# Designing a nanobody against a plasmid stabilization protein

The site on this plasmid stabilization protein from Planctomycetia poses a mixed chemical problem. Its helices set leucine and phenylalanine among charged side chains, many of them glutamates, and a short strand runs alongside. A binder has to cover the greasy surface without stranding polar groups that give up their water.

Target sequence: MKPTTLHEDAEAELCQALEYYAGQRPGLDGEFRREFEEALKRIRENPLTYAVEDDDGVRYCPLRRFPYTLVYVDLNDCVWVAAMAHQHRRPRYWAIRRPSV

Starting nanobody: QVQLVESGGGSVQAGGSLRLSCVASGDTLSTYAVGWFRQAPGKEREGVAALSARIGMTYYADSVKGRFTVSLDNAKNTVYLQMNSLKPEDTALYYCAAAGPGRYPSLDEDDYDYWGQGTQVTVSA

Structure prediction before any mutation:
């Protein structure tokens, strides 16, 4: 099973989401965290679960209860998460992001 | 790449406290997932606590929640495990581990690339 690696901006987006939900209701950040972790587990266990929507290898794993999508690529050595994309962000705003060497 | 050295182990009576340290060299831990693991005699190694400072996340095994706290001091490149209300069941060899950069923290030892040698914690009844 390949490791999962997040782009630094995806980490920042995850942190921002957690801070936002912590401010909305006690425990809501924990609910968001659990859904994110469940999504990570799904894509790690089977990276091909979600189809490539464009011809660039990018796949989309939406969260169930939250308006966020894990944007990821199945690379040879890892599952790379390019973004924790809020549904209101511009489509493909993360497209410039690249894995670290 | 990163080398980890644990310290702070020792003997303590039940109900006592200890603070373990894990000093890293070779790279900064702030972009790594860092975990604490333990192995009691005759048992499998189990995850105790994990953190990512960059994401601001911590994890705890159910058996230590509310008693243990993991933290990172960026200036000293050191991860701590504050262990309070210690029980005899906490007796084990404690290991620090790291994965990264960019790794998400977990309590699964298979997710970690770099390991320390361990520090012994003994809790008497």
């Amino acid at each position: 099973m390949k490791p999962t690696t997040l782009h630094e901006d995806a980490e920042a987006e995850l942190c921002q989401a957690l801070e936002y939900y912590a401010g909305q209701r006690p425990g809501l950040d924990g609910e968001f965290r659990r859904e994110f972790e469940e999504a990570l587990k799904r894509i790690r266990e089977n990276p091909l679960t979600y189809a490539v929507e464009d011809d660039d290898g990018v796949r989309y794993c939406p969260l169930r209860r939250f308006p966020y999508t894990l944007v990821y690529v199945d690379l040879n050595d890892c599952v790379w998460v390019a973004a924790m994309a809020h549904q209101h962000r511009r489509p493909r705003y993360w497209a410039i992001r690249r894995p670290s060497v | 790449q990163v080398q980890l050295v644990e310290s702070g182990g020792g003997s303590v009576q039940a109900g006592g406290s200890l603070r373990l340290s894990c000093v890293a060299s070779g790279d900064t831990l702030s972009t790594y997932a860092v975990g604490w693991f333990r192995q009691a005699p005759g048992k499998e190694r189990e995850g105790v606590a994990a953190l990512s400072a960059r994401i601001g996340m911590t994890y705890y095994a159910d058996s230590v929640k509310g008693r243990f706290t993991v933290s990172l001091d960026n200036a000293k490149n050191t991860v701590y495990l504050q262990m309070n209300s210690l029980k005899p069941e906490d007796t084990a060899l404690y290991y620090c581990a790291a994965a990264g950069p960019g790794r998400y923290p977990s309590l699964d030892e298979d997710d970690y690339d770099y390991w320390g040698q361990g520090t012994q914690v003994t809790v008497s009844a």

Residues are numbered sequentially along each chain, with no antibody numbering scheme. All structures and outcomes here are model-based predictions, untested by experiment.

The nanobody starts with two loops engaged. Its CDR2 meets the target's helices around E8, E11, L18 and R33, while its CDR3 reaches the strand at L6 and the helical residues L14, F36, E37 and R44. Each step mutates the running best.

## The CDR3 flank and the CDR2 loop

Step 1 is D110->F, replacing a CDR3 aspartate that has no steady contact with the target. The mutation seems to enhance predicted affinity and is carried forward. F110 finds no steady partner either, but CDR2 shifts. Binder S52 gains a hydrogen bond to target E11, R54 bonds to the backbone of target L6, and M57 packs on target C15, while M57 and T58 let go of target R33. The benefit is probably indirect, perhaps helped by removing negative charge near an acidic site.

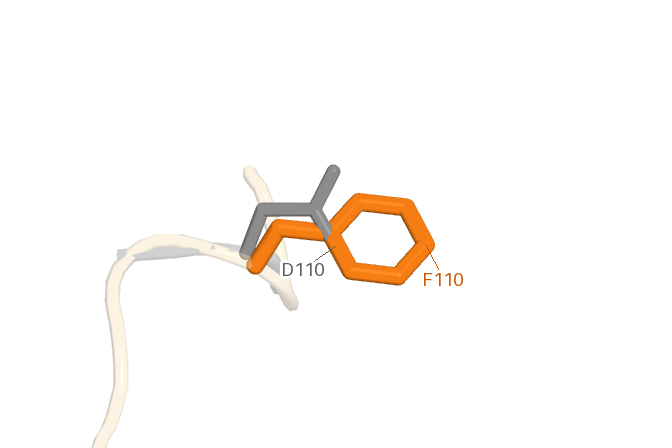
D110->F, with the old binder laid onto the new pose and no target residue near enough to draw; close-ups show old side chains in gray, new ones in orange and target residues in blue. Dashes in these pictures mark polar contacts in a single prediction; only those that persist from model to model count as bonds in the text.

Step 2 is I55->Q in CDR2, where the isoleucine rests against target E11. This binder is predicted to bind more strongly and becomes the running best. Q55 keeps that contact and extends to target A12. A polar amide plausibly makes a better neighbor for glutamate than a hydrocarbon does, although no new hydrogen bond appears.

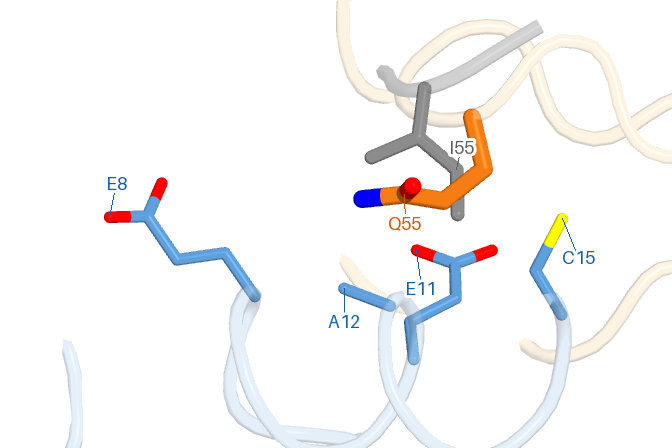
I55->Q beside target E8, E11, A12 and C15.

Step 3 is R54->N. This CDR2 arginine forms a salt bridge with target E11, packs on E8 and hydrogen-bonds to the L6 backbone. The predicted effect on binding is strongly unfavorable. The variant has no reliable placement on the target, probably because asparagine lacks both the charge and the reach to link helix and strand.

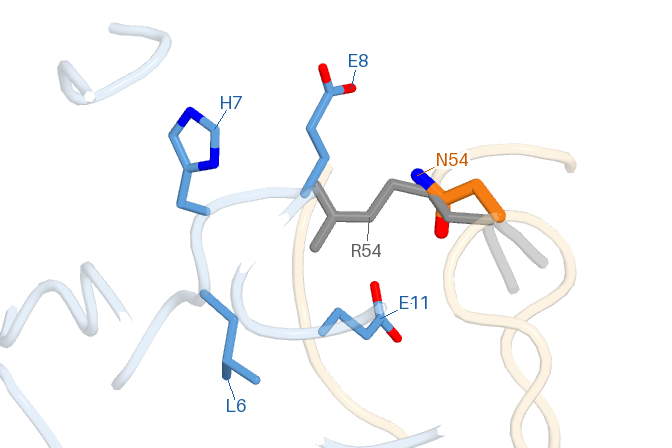
R54->N laid onto the earlier pose, near target L6, H7, E8 and E11.

## CDR3 at the strand and between the helices

Step 4 is Q55->Y + Y104->V. Binder Q55 lies against target E11 and A12. Y104, in CDR3, packs on target L14, F36, E37 and L40 and hydrogen-bonds to R33 and E37. The modelled grip loosens sharply, and no dependable pose emerges. Valine would leave much of the ring's space empty, but the bulkier residue at 55 may share the blame.

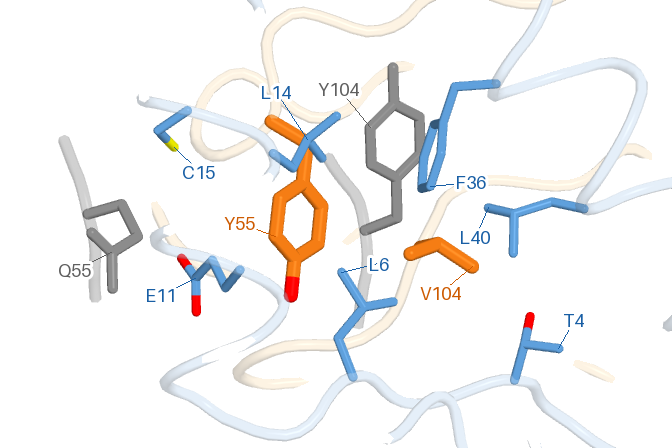
Q55->Y + Y104->V, with target T4, L6, E11, L14, C15, F36 and L40.

Step 5 is S52->R + R103->Y. The CDR2 serine hydrogen-bonds to target E11, and the CDR3 arginine packs on target P3. Together the mutations seem to diminish predicted affinity greatly, leaving the binder's position uncertain. Arginine may crowd the serine's small space, or tyrosine may be a poor substitute at 103; this step cannot separate the two.

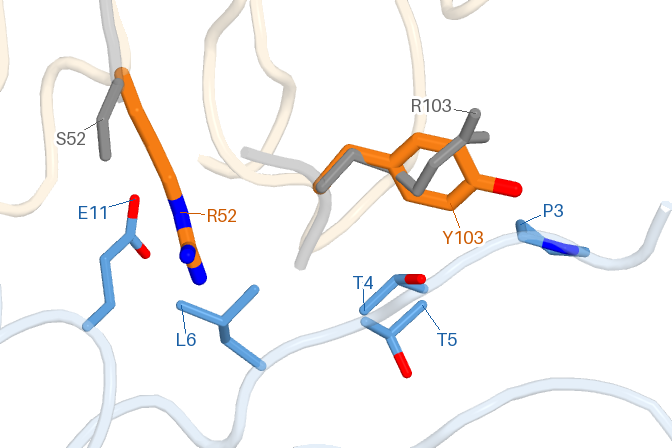
S52->R + R103->Y laid onto the earlier pose, near target P3, T4, T5, L6 and E11.

Step 6 is G102->L, at a CDR3 glycine whose backbone hydrogen-bonds to that of target L6. This binder is expected to bind far more weakly than the running best, and it does not dock convincingly. Glycine permits close approach and unusual backbone angles, either of which leucine could spoil.

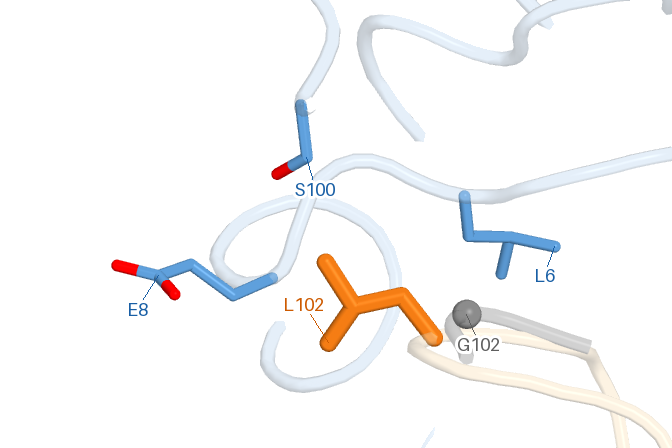
G102->L near target L6, E8 and S100.

Step 7 is Y104->W, exchanging the tyrosine that covers target L14, F36 and L40 and bonds to R33 and E37. The predicted effect on binding is about neutral, so tyrosine stays. Tryptophan keeps the packing and the E37 hydrogen bond and spreads to target L6, E11, C15 and L18, but loses the bond to R33. Binder D108 also gains a salt bridge with target K41. The pocket seems to accept a larger ring without rewarding the extra contact.

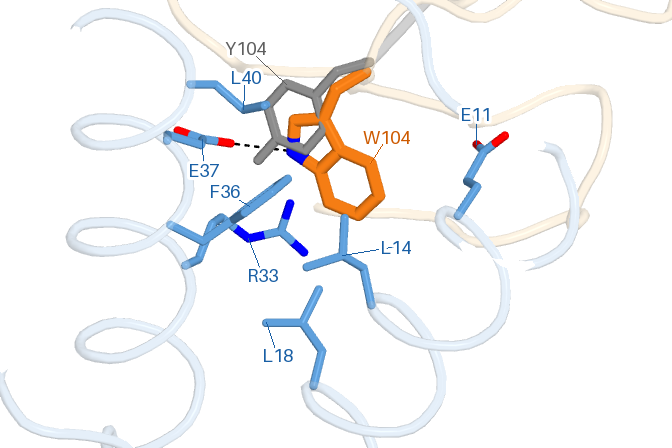
Y104->W among target E11, L14, L18, R33, F36, E37 and L40.

Step 8 is R103->A, trimming the binder side chain that lies on target P3. The predicted grip becomes much looser, with no trustworthy pose. One modest packing contact hardly explains so large a loss, so the arginine may also contribute through its charge or by shaping the loop.

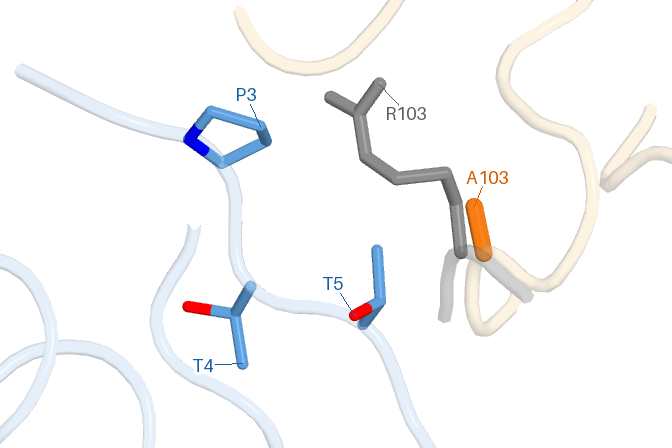
R103->A laid onto the earlier pose, near target P3, T4 and T5.

Step 9 is G102->N + P105->E, both in CDR3. The glycine pairs with the target's L6 backbone, while the proline only grazes target E11. The pair seems to cut predicted affinity severely. Yet N102 keeps the backbone bond and adds a hydrogen bond to target S100, and E105 forms a salt bridge with target R33. Binder R54 gains a salt bridge with target E8, and R103 touches target T5. However, R54 loses its bond to target L6, and Y104 its bond to target E37. The new polar pairs may come at the expense of better-placed ones, though neither mutation can be singled out.

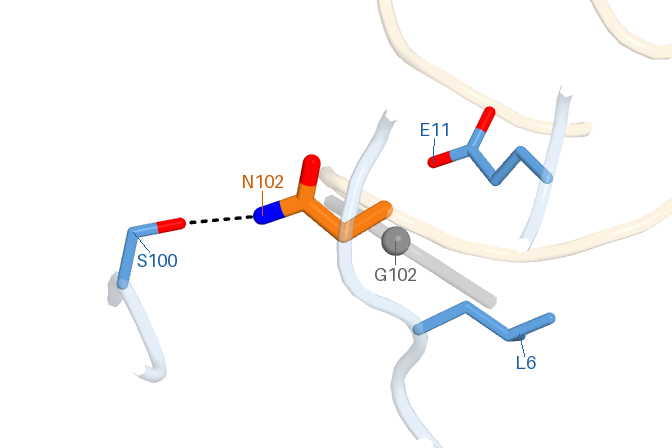
G102->N from this double mutant, with target L6, E11 and S100.

Step 10 is Y104->F, removing the hydroxyl from the binder tyrosine that packs on target L14 and F36 and bonds to R33 and E37. This binder is predicted to bind much more weakly than the running best, and its pose is unresolved. In this version of the loop, the ring may need a polar attachment to stay seated.

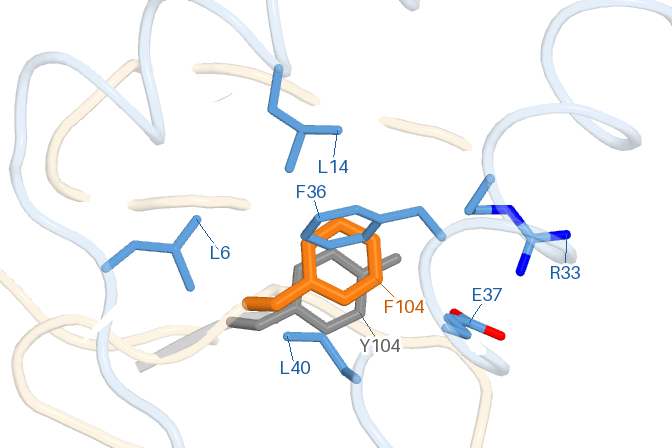
Y104->F among target L6, L14, R33, F36, E37 and L40.

Step 11 is Y104->K, at the same ring between the target's helices. The computed effect on binding is heavily unfavorable, and no clear complex results. Lysine could in principle pair with target E37, but it would bring a charge into a largely greasy pocket and offer no flat face for packing.

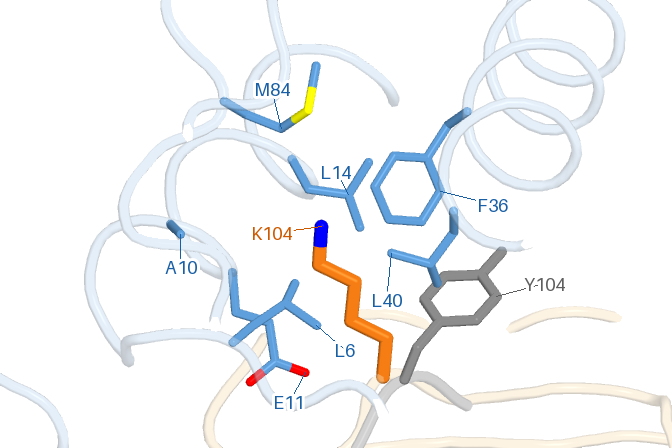
Y104->K laid onto the earlier pose, near target L6, A10, E11, L14, F36, L40 and M84.

Step 12 is Y104->L, again replacing the tyrosine that touches target L14, F36, E37 and L40. The modelled grip slackens drastically, and the binder cannot be placed with confidence. Hydrophobicity alone appears insufficient, since leucine supplies neither the ring's shape nor a hydrogen-bonding group.

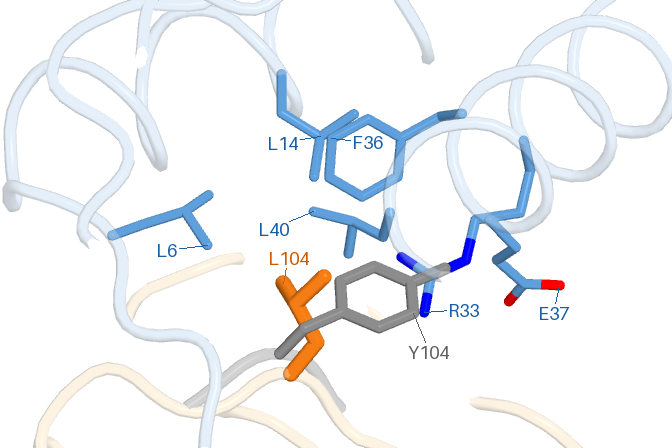
Y104->L among target L6, L14, R33, F36, E37 and L40.

## CDR3 and its neighbors along the helices

Step 13 is S106->G + D108->E, at two CDR3 positions without steady target contacts. The pair seems to raise predicted affinity, and both are carried forward. Neither new residue engages the target steadily, but binder Y104 now packs on target T4 and L6 and makes a backbone-to-backbone hydrogen bond with T4. The loop may be settling closer to the strand, though the credit cannot be divided between the mutations.

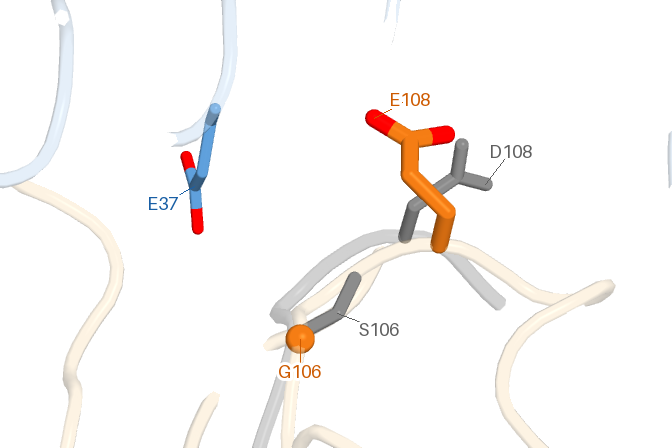
S106->G + D108->E, with target E37.

Step 14 is R103->M, at the binder arginine resting on target P3. This binder is expected to bind far more weakly than the running best. Methionine still packs on P3, and the only contact lost is between binder Y104 and target T4. Taken with the alanine result, this suggests that arginine's charged end matters, although no salt bridge shows why.

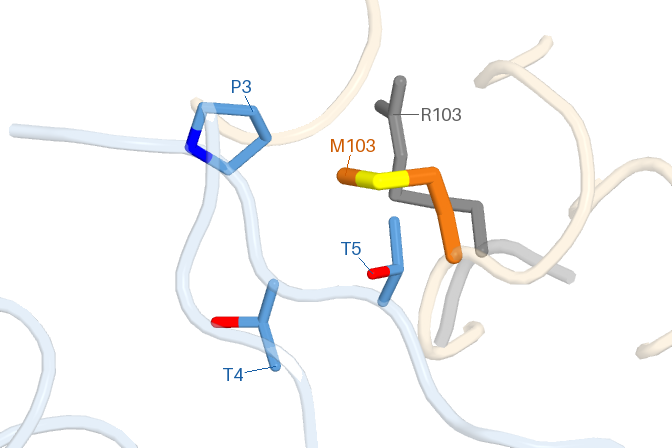
R103->M beside target P3, T4 and T5.

Step 15 is M57->S in CDR2, where methionine covers target L14, C15 and L18. The predicted effect on binding is essentially nil, and methionine is retained. Serine merely brushes C15, so the lost packing apparently contributes little.

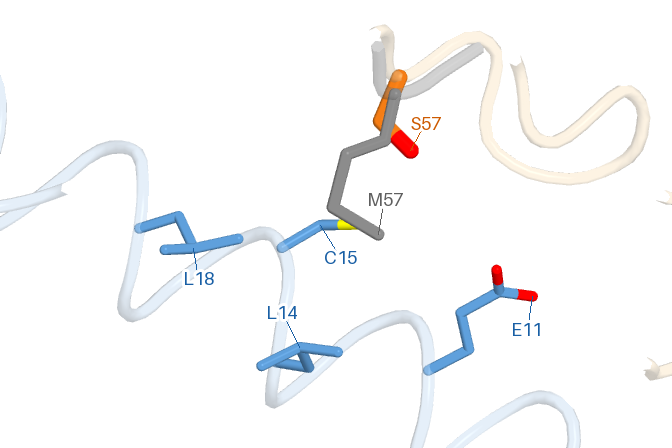
M57->S near target E11, L14, C15 and L18.

Step 16 is P105->F, replacing the CDR3 proline that scarcely reaches target E11. The modelled grip tightens, making this the running best. F105 packs on target C15 and R33. Binder Y59 gains a hydrogen bond to target E37, and M57 trades target L14 for E19. The ring likely fills space between the helices that proline leaves open, and an aromatic face suits both cysteine and arginine.

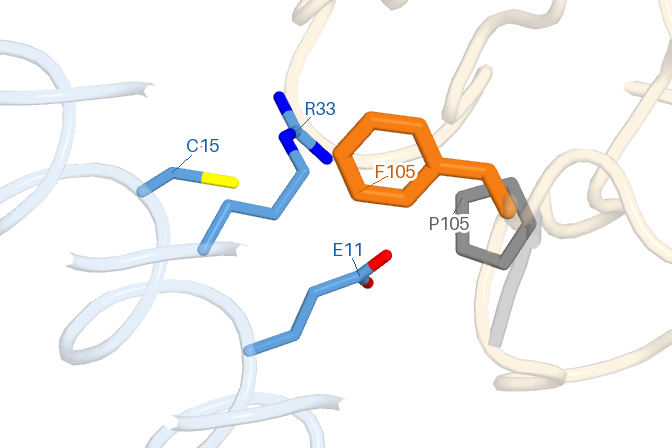
P105->F with target E11, C15 and R33.

Step 17 is Y104->F, now in the remodelled loop. Here the binder tyrosine pairs with the target's T4 backbone, packs on T4, L6, L14, F36 and E37, and hydrogen-bonds to R33 and E37. The mutation seems to leave predicted affinity intact, and tyrosine stays. F104 loses the side-chain hydrogen bonds but keeps the backbone bond and packing, and also rests on target R33. Binder F105 swaps packing on R33 for a backbone hydrogen bond to it, Y59 releases target E37, and M57 reaches target L18. The contrast with step 10 suggests that the added strand pairing and neighboring ring make the hydroxyl dispensable.

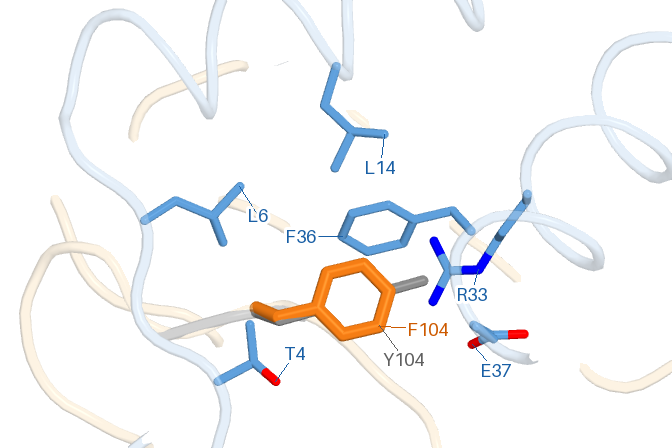
Y104->F among target T4, L6, L14, R33, F36 and E37.

Step 18 is F110->S, at a CDR3 phenylalanine that by now packs on target M1 and R44. This binder is predicted to bind more weakly than the running best, so the ring stays. Serine barely reaches R44, and binder F105 loses its packing on target R33. New contacts from binder M57 to target L18 and from D111 to target R44, the latter a salt bridge, do not compensate. F110 thus appears to have acquired a direct packing role.

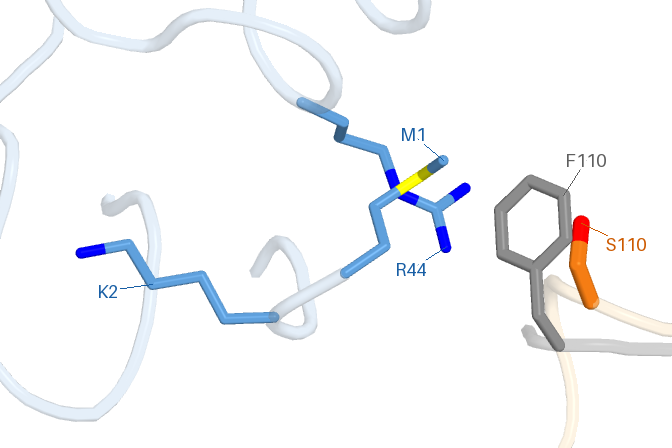
F110->S near target M1, K2 and R44.

## What the target asks of a binder

The best design overall comes from step 16 and carries I55->Q + P105->F + S106->G + D108->E + D110->F. It is predicted to bind far better than the starting nanobody, with a confidently modelled interface.

Final nanobody: QVQLVESGGGSVQAGGSLRLSCVASGDTLSTYAVGWFRQAPGKEREGVAALSARQGMTYYADSVKGRFTVSLDNAKNTVYLQMNSLKPEDTALYYCAAAGPGRYFGLEEFDYDYWGQGTQVTVSA

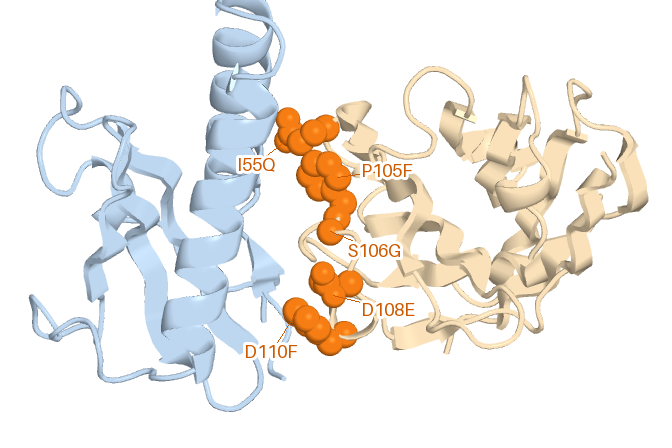
The whole final complex, with the target in pale blue, the binder in pale orange and side chains that differ from the start as orange spheres.

Around the target's acidic E8 and E11, the predictions favor a long, positive arginine at binder position 54, accompanied by serine at 52 and glutamine at 55. Along the target's N-terminal strand, they favor backbone pairing through binder G102 and Y104, with arginine at 103 beside target P3. Glycine at 106 and glutamate at 108 are supported only as a pair.

The pocket at target L14 and F36 calls for an aromatic residue at binder position 104. Tyrosine also bonds to target R33 and E37, tryptophan performs comparably where tried, and phenylalanine does so only in the remodelled loop. Phenylalanine is favored at 105, against target C15 and R33, and at 110, against target M1 and R44. Binder T58 and Y59 add contacts to target R33 and E37, while position 57 tolerates a much smaller residue.

The predictions argue against shortening or neutralizing binder R54 or R103, adding bulk at G102, placing a nonaromatic residue at 104, or trimming F110 to serine. They also show that additional contacts need not improve a design, and that a mutation's effect can depend on the loop around it.